Biochemist: A phenylalanine on a loop is the only aromatic residue in this site, among helices rich in aliphatic and hydroxyl side chains. The target is an anti-sigma factor antagonist from an unclassified Rhodococcus, possibly just one domain of it, and the binder is a nanobody.

The target sequence is: MNRNHDTRSVEVTTARDGSVLIVSVRGDLDLDSTPMLTAALDRALSQTMPSAVIVDLTEVAFLSSTGMTALIDTHRRIGALAVVSNGPATTRPLMLVGLDEMLSLHADLDTALAAVSS

The starting nanobody is: QVQLVETGGGLVQAGGSLRLSCATSGFTISGNVLGWYRQAPGKERELVASIITEDTTLYADSVKGRFTISRDNAKNTISLEMNSLKPDDTAVYYCNILDGYRGWVQNWGQGTQVTVSS

Predicted structure:
Amino acid sequence: MNRNHDTRSVEVTTARDGSVLIVSVRGDLDLDSTPMLTAALDRALSQTMPSAVIVDLTEVAFLSSTGMTALIDTHRRIGALAVVSNGPATTRPLMLVGLDEMLSLHADLDTALAAVSS
Amino acid sequence: QVQLVETGGGLVQAGGSLRLSCATSGFTISGNVLGWYRQAPGKERELVASIITEDTTLYADSVKGRFTISRDNAKNTISLEMNSLKPDDTAVYYCNILDGYRGWVQNWGQGTQVTVSS
Repeated sequence: MNRNHDTRSVEVTTARDGSVLIVSVRGDLDLDSTPMLTAALDRALSQTMPSAVIVDLTEVAFLSSTGMTALIDTHRRIGALAVVSNGPATTRPLMLVGLDEMLSLHADLDTALAAVSS
Repeated sequence: QVQLVETGGGLVQAGGSLRLSCATSGFTISGNVLGWYRQAPGKERELVASIITEDTTLYADSVKGRFTISRDNAKNTISLEMNSLKPDDTAVYYCNILDGYRGWVQNWGQGTQVTVSS
């Protein structure tokens, strides 16, 4: 049996592009894994407050209601949030609950960067 | 089979109040995204309020401060308290459950008419 895979359900990485914080998520955003996202956000925001946050969900395989709450909370904290979403696991649920306009959904990172930098 | 039944609609004068209730059967409401939508004649169905998680609710701007969505897990019901009603609130109101673990399938009730007279 091969045991070299990480058993965590999510990976969260952060990067800065100028004053914009980019948070990239891979895996599942559910009840158990979403705290990894909020912890990464808390750490990055405590260092230097960005002008905007982009959360890139393109590698997210499952987005739960708990994951959606984290995005809503981020929007309420920052005010300038964009979300990159182009797959069926993320775009459809976000649109169904009416979050597509609030969260500034974009199909790719370049479009999201242009939106928050203008 | 998931079934949803809305009750509590009726005719009310502007400034009045109504409480809508949605009885659900076929699975529990716990752990799901719960919502109320409305549709006026000739208009598209629009989100009124939703419970994303126990701690997170969304409201349409047109109803903020006047409507309150709630749930009772023991009775398996979803409610909408509507205060300070306006003629523009006249619509058929529908409750809705979204199950993220079952592919975000929407489950709709048959609706209850709310008519607000001036």

Structural biologist: The structures are computed, as is the direction of every change in binding, and no measurement confirms them. Numbering runs sequentially along each chain and follows no antibody scheme. Each step is compared with the incumbent, the best design up to that point.

Biochemist: What does Q to E at position 106 of the nanobody do?

Structural biologist: Q106, in CDR3, rests against the target's L96. The mutation brings a predicted gain and becomes the incumbent. E106 keeps that contact and forms a salt bridge with the target's R92, so the likely benefit is added charge pairing from a side chain of almost the same shape.

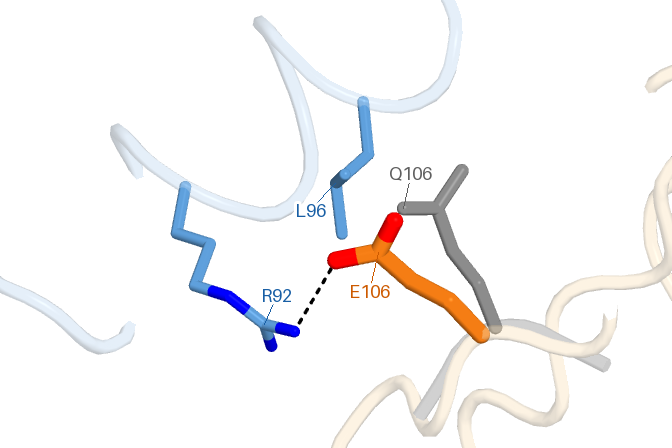
Position 106 changes from Q (gray) to E (orange) beside the target's R92 and L96 (blue). Throughout, dashed lines are the polar contacts of just the one model drawn; the text counts only contacts that most of the models share.

Biochemist: And T to I at position 56, in CDR2?

Structural biologist: T56 lies against the target's T69 and I72. This is a predicted loss, so threonine stays. Isoleucine touches only I72, and the binder's I52 and T53 lose the target's S65. A larger side chain without a hydroxyl may suit this partly polar spot less well.

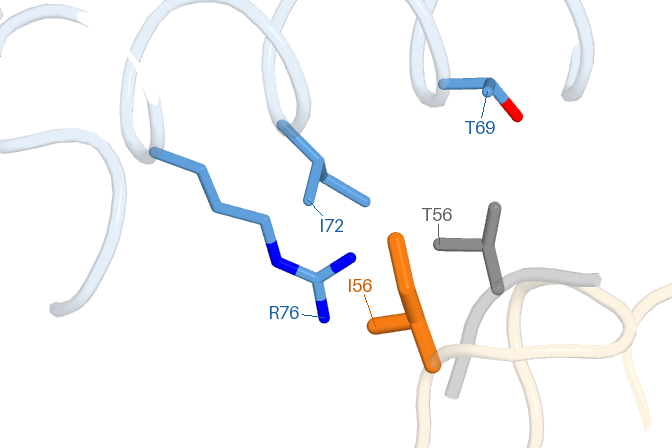
T to I at position 56, with the target's T69, I72 and R76.

Biochemist: What about V to I at position 33?

Structural biologist: V33, in CDR1, touches the target's V97. Predicted binding is about the same, and the incumbent stands. Isoleucine also reaches the target's S65 and M68, while the binder's I52 gives up V97. The extra carbon seems to redistribute the packing without improving it.

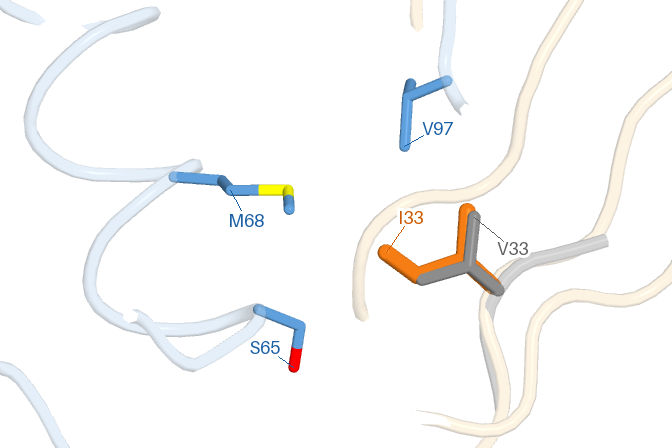
V to I at position 33, near the target's S65, M68 and V97.

Biochemist: How does L to I at position 98 fare?

Structural biologist: This CDR3 leucine sits against the target's L96 and V97. A predicted loss follows, and leucine is retained. Isoleucine keeps only L96, and the binder's Y101 leaves the target's F62. The two isomers are equally large, so branching nearer the backbone probably fits this hydrophobic patch less well.

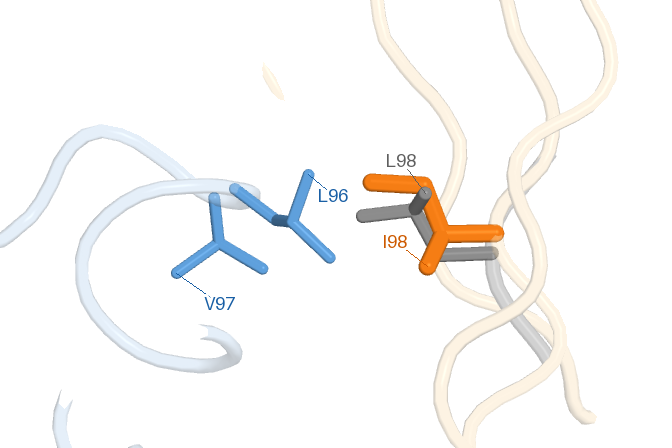
L to I at position 98, facing the target's L96 and V97.

Biochemist: What happens with L to F at position 58?

Structural biologist: L58, in CDR2, nestles among the target's I72, L99 and M102. The result is a predicted loss, leaving the incumbent in place. Phenylalanine only grazes M102, and the backbone of the binder's T57 loses its hydrogen bond to the target's R76. A rigid, flat ring apparently cannot settle where leucine does.

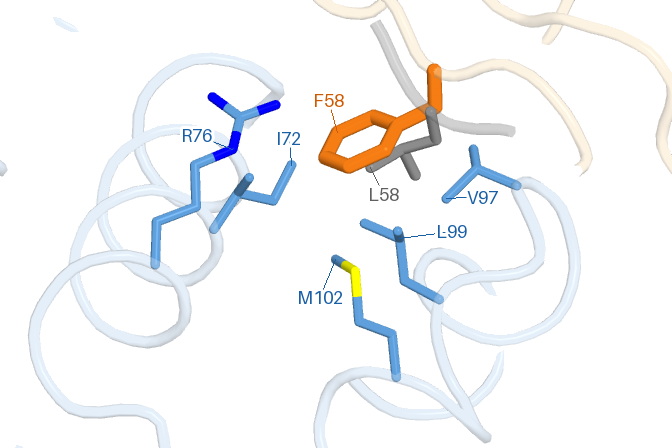
L to F at position 58, with the target's I72, R76, V97, L99 and M102.

Biochemist: And Y to R at position 101?

Structural biologist: Y101, in CDR3, leans on the target's F62. There is no appreciable predicted change, and tyrosine stays. Arginine finds no lasting partner on the target, which suggests that the contact with F62 is worth little in this incumbent.

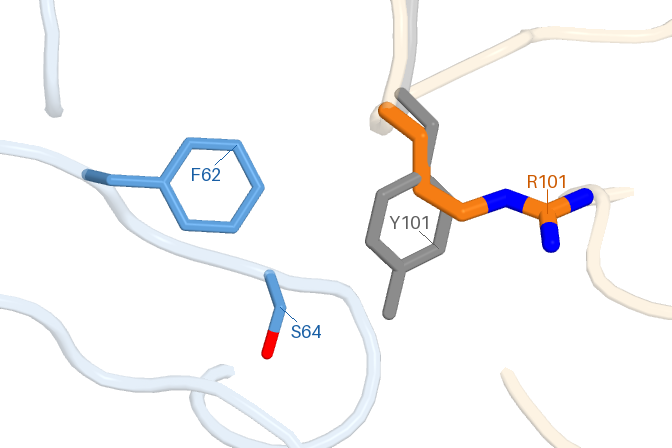
Y to R at position 101, near the target's F62 and S64.

Biochemist: What comes of I to W at position 52 together with Y to W at position 101?

Structural biologist: I52, in CDR2, contacts the target's S65, I72 and V97, while Y101 meets F62. The pair gives a large predicted loss and is dropped. W52 additionally reaches the target's M68 and L99, but W101 holds no stable contact, and the backbone of the binder's W104 loses its hydrogen bond to the target's R92. Bulk at 52 may disturb the fit, though neither mutation can be blamed alone.

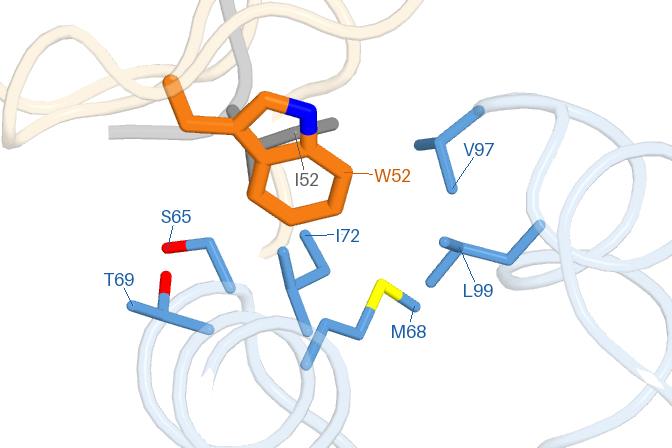
I to W at position 52, among the target's S65, M68, T69, I72, V97 and L99.

Biochemist: How about Y to E at position 101?

Structural biologist: The tyrosine being replaced again touches the target's F62. This time there is a predicted loss, so the incumbent holds. Glutamate merely brushes the target's F62, S64 and S65. Since arginine is tolerated, an unpaired negative charge is a likelier cause than the missing ring.

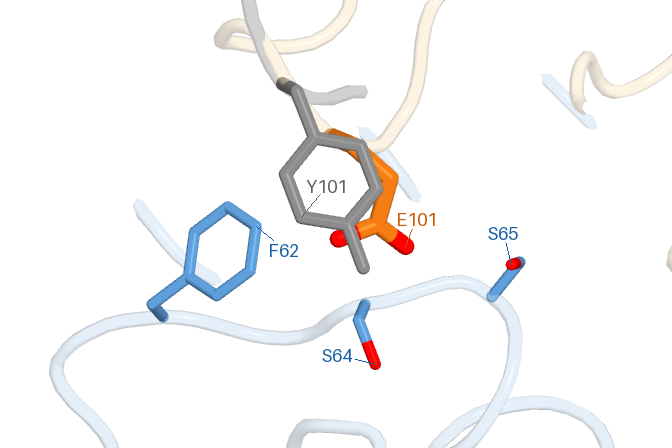
Y to E at position 101, beside the target's F62, S64 and S65.

Biochemist: What does T to L at position 57 do?

Structural biologist: T57, in CDR2, hydrogen-bonds to the target's R76 through its backbone. Predicted binding stays level, and threonine is kept. Leucine makes the same bond, so the side chain probably matters little here.

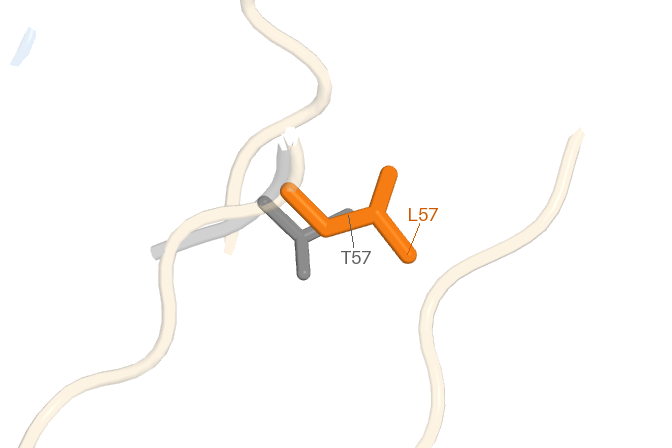
T to L at position 57, with no target residue near enough to be drawn.

Biochemist: And Y to F at position 101?

Structural biologist: This removes the hydroxyl from the ring that meets the target's F62. The prediction is essentially unchanged, as is the incumbent. Phenylalanine makes no persistent contact, again implying that this position contributes little at this stage.

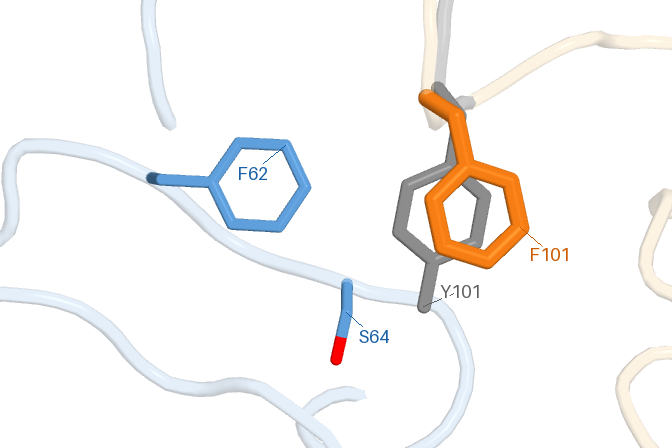
Y to F at position 101, near the target's F62 and S64.

Biochemist: What about I to K at position 52?

Structural biologist: I52 sits between the target's S65, I72 and V97. The predicted loss is large, and isoleucine remains. The variant has no reliably modelled binding arrangement, so its contacts cannot be described. Plausibly, a charge is costly to bury on this largely hydrophobic surface.

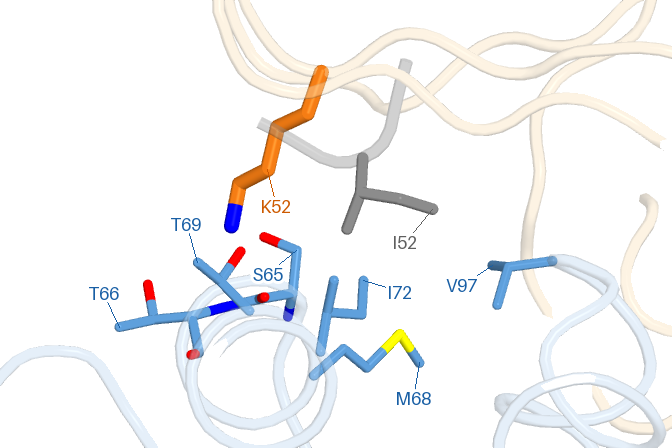
I to K at position 52, laid onto the earlier design's pose, with the target's S65, T66, M68, T69, I72 and V97.

Biochemist: How does T to P at position 53 turn out?

Structural biologist: T53, in CDR2, touches the target's S65. Proline gives a predicted loss and is set aside. It keeps that contact and gains a backbone hydrogen bond to the target's T69, but the binder's L58 loses the target's I72, and Y101 loses F62. Its constrained backbone may shift the loop at a cost elsewhere.

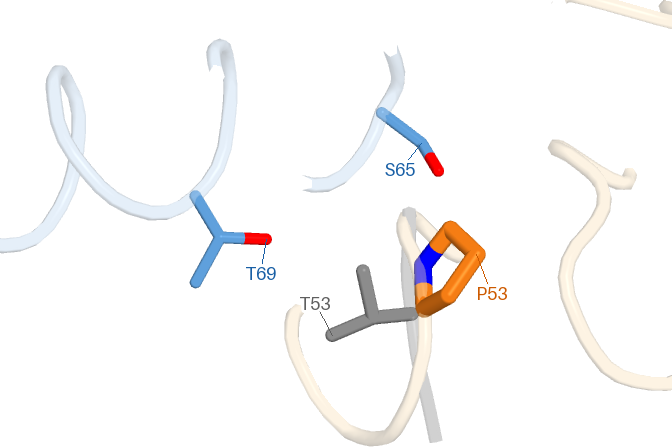
T to P at position 53, next to the target's S65 and T69.

Biochemist: What happens with G to D at position 100 plus E to T at position 106?

Structural biologist: G100, in CDR3, only skims the target's F62, while E106 pairs with R92 and touches L96. Together the mutations yield a predicted gain, making a new incumbent. D100 lies against the target's S64 and hydrogen-bonds to both the backbone and side chain of S65. T106 keeps L96 but has no salt bridge. The binder's Y101 also reaches the target's D30, and its S50 bonds to the backbone of V97. The aspartate's bonds offer a plausible reason, but this step cannot separate the mutations.

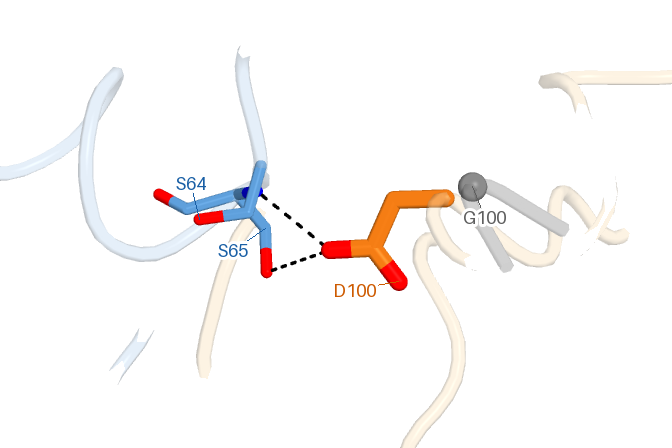
G to D at position 100, beside the target's S64 and S65.

Biochemist: What does D to F at position 100 do?

Structural biologist: D100 has that contact with the target's S64 and those bonds to S65. The swap produces a predicted loss, so aspartate stays. The ring covers the target's F62, S64 and S65 but cannot make the bonds. The binder's Y101 and W104 also lose hydrogen bonds to the backbones of the target's L31 and L63, respectively. Polar pairing seems to count for more here than covering surface.

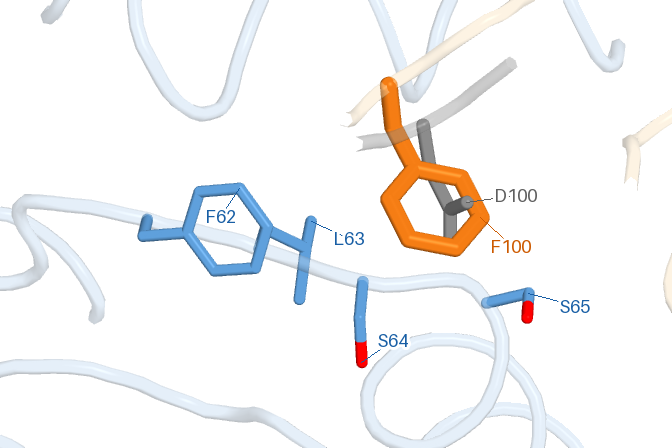
D to F at position 100, with the target's F62, L63, S64 and S65.

Biochemist: And D to H at position 100 with Y to W at position 101?

Structural biologist: D100 engages the target's S64 and S65, and Y101 now touches D30, F62 and S64 while bonding to the backbone of L31. A predicted loss results, and neither mutation is kept. H100 retains only S64, and W101 only F62. The missing hydrogen bonds probably matter, although each mutation's share is unknown.

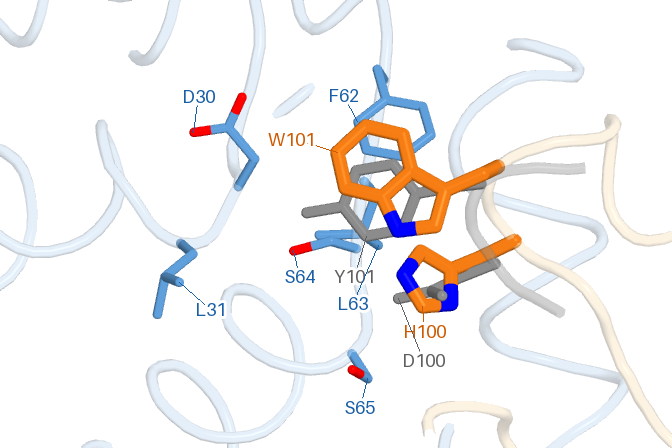
D to H at position 100 and Y to W at position 101, with the target's D30, L31, F62, L63, S64 and S65.

Biochemist: What about S to N at position 50?

Structural biologist: S50, in CDR2, hydrogen-bonds to the backbone of the target's V97. The step is neutral in the prediction, and serine stays. Asparagine makes the same bond while contacts elsewhere come and go, so either small polar residue appears to serve.

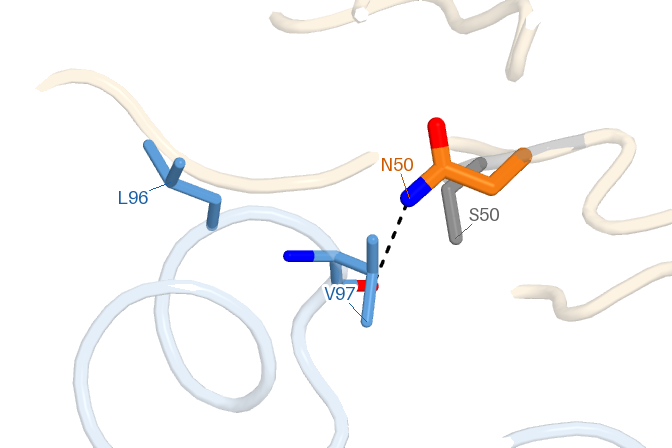
S to N at position 50, near the target's L96 and V97.

Biochemist: How does L to D at position 58 fare?

Structural biologist: L58 lies against the target's I72, L99 and M102. It is a large predicted loss, and the incumbent stands. Aspartate makes only glancing contact with the target's V97 and G98, and the nanobody shifts on the target. Taken with the phenylalanine result, this suggests the patch needs both hydrophobicity and a suitable shape.

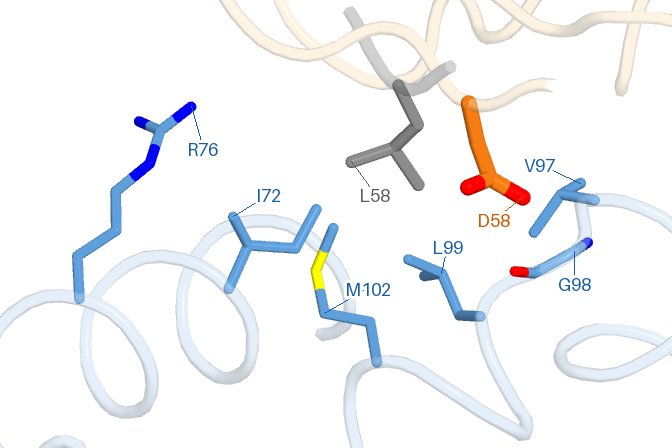
L to D at position 58, with the target's I72, R76, V97, G98, L99 and M102.

Biochemist: And T to E at position 106?

Structural biologist: T106 touches the target's L96. Glutamate delivers a predicted gain and is carried forward. It keeps L96 and restores the salt bridge to R92, the likely reason. The binder's framework residue Y37 also gains a hydrogen bond to the backbone of the target's V97 as S50 loses its own. This design differs from the earlier E106 incumbent only by D100, so the aspartate now earns credit separately.

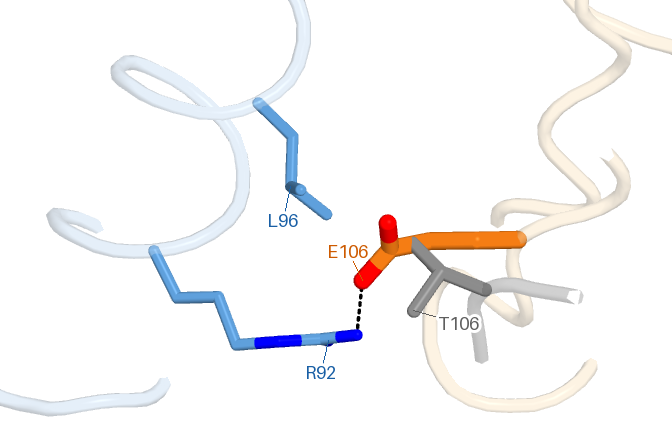
T to E at position 106, beside the target's R92 and L96.

Biochemist: What does T to I at position 56 do in this incumbent?

Structural biologist: T56 still lies against the target's T69 and I72. The outcome is a predicted loss, and threonine is retained. Isoleucine keeps both contacts this time, but the binder's Y37 loses the target's V97, and I52 trades T69 for V97. Its own contacts do not explain the result, though both attempts are consistent with a preference for threonine's smaller, polar side chain.

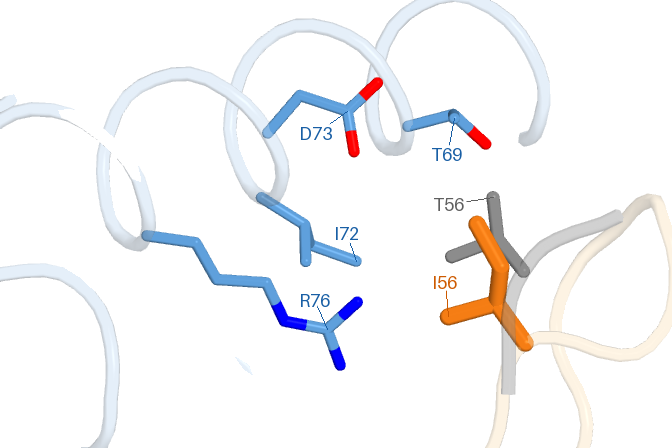
T to I at position 56, with the target's T69, I72, D73 and R76.

Biochemist: Which design is best overall?

Structural biologist: The one with G to D at position 100 and Q to E at position 106. It shows a large predicted gain over the start, and its interface is modelled with confidence.

Its sequence is: QVQLVETGGGLVQAGGSLRLSCATSGFTISGNVLGWYRQAPGKERELVASIITEDTTLYADSVKGRFTISRDNAKNTISLEMNSLKPDDTAVYYCNILDDYRGWVENWGQGTQVTVSS

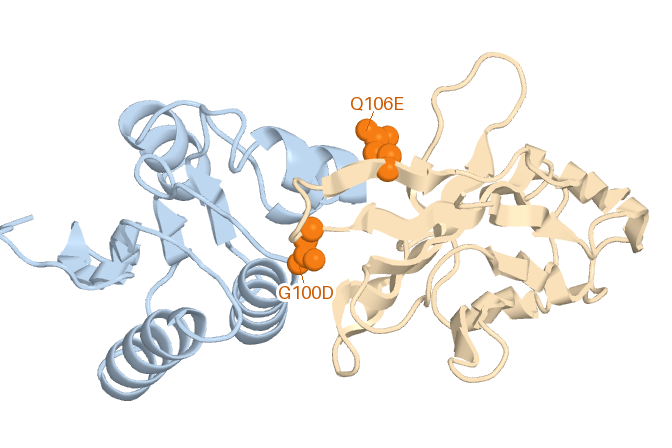
The whole final complex, with the target pale blue, the binder pale orange and the side chains that differ from the start as orange spheres.

Biochemist: So what does this target want from a binder?

Structural biologist: The predictions favor hydrophobic side chains that fit closely, together with acids that have specific partners. In the binder's CDR3, that means aspartate at 100 bonding to the target's S65, glutamate at 106 pairing with R92, and leucine at 98 against L96. In CDR2, they favor isoleucine at 52 against the helix bearing S65 and T69, threonine at 53 and 56, and leucine at 58 against L99 and M102.

The binder's W104 spans the target's S64, S65, M68, P93 and V97, the backbones of its G103 and W104 bond to R92, and its Y37 bonds to the backbones of L96 and V97. Those binder positions are never varied, so their importance is inferred from contacts alone.

The substitutions tried at 33, 50 and 57 make little predicted difference. Position 101 tolerates arginine or phenylalanine before D100 arrives, but afterwards its tyrosine makes richer contacts and may be harder to replace. The predictions argue against lysine at 52, aspartate or phenylalanine at 58, proline at 53, isoleucine at 56 or 98, phenylalanine at 100 and glutamate at 101. A side chain that touches more of this target does not necessarily improve predicted binding, and charge is favored only where it finds a partner.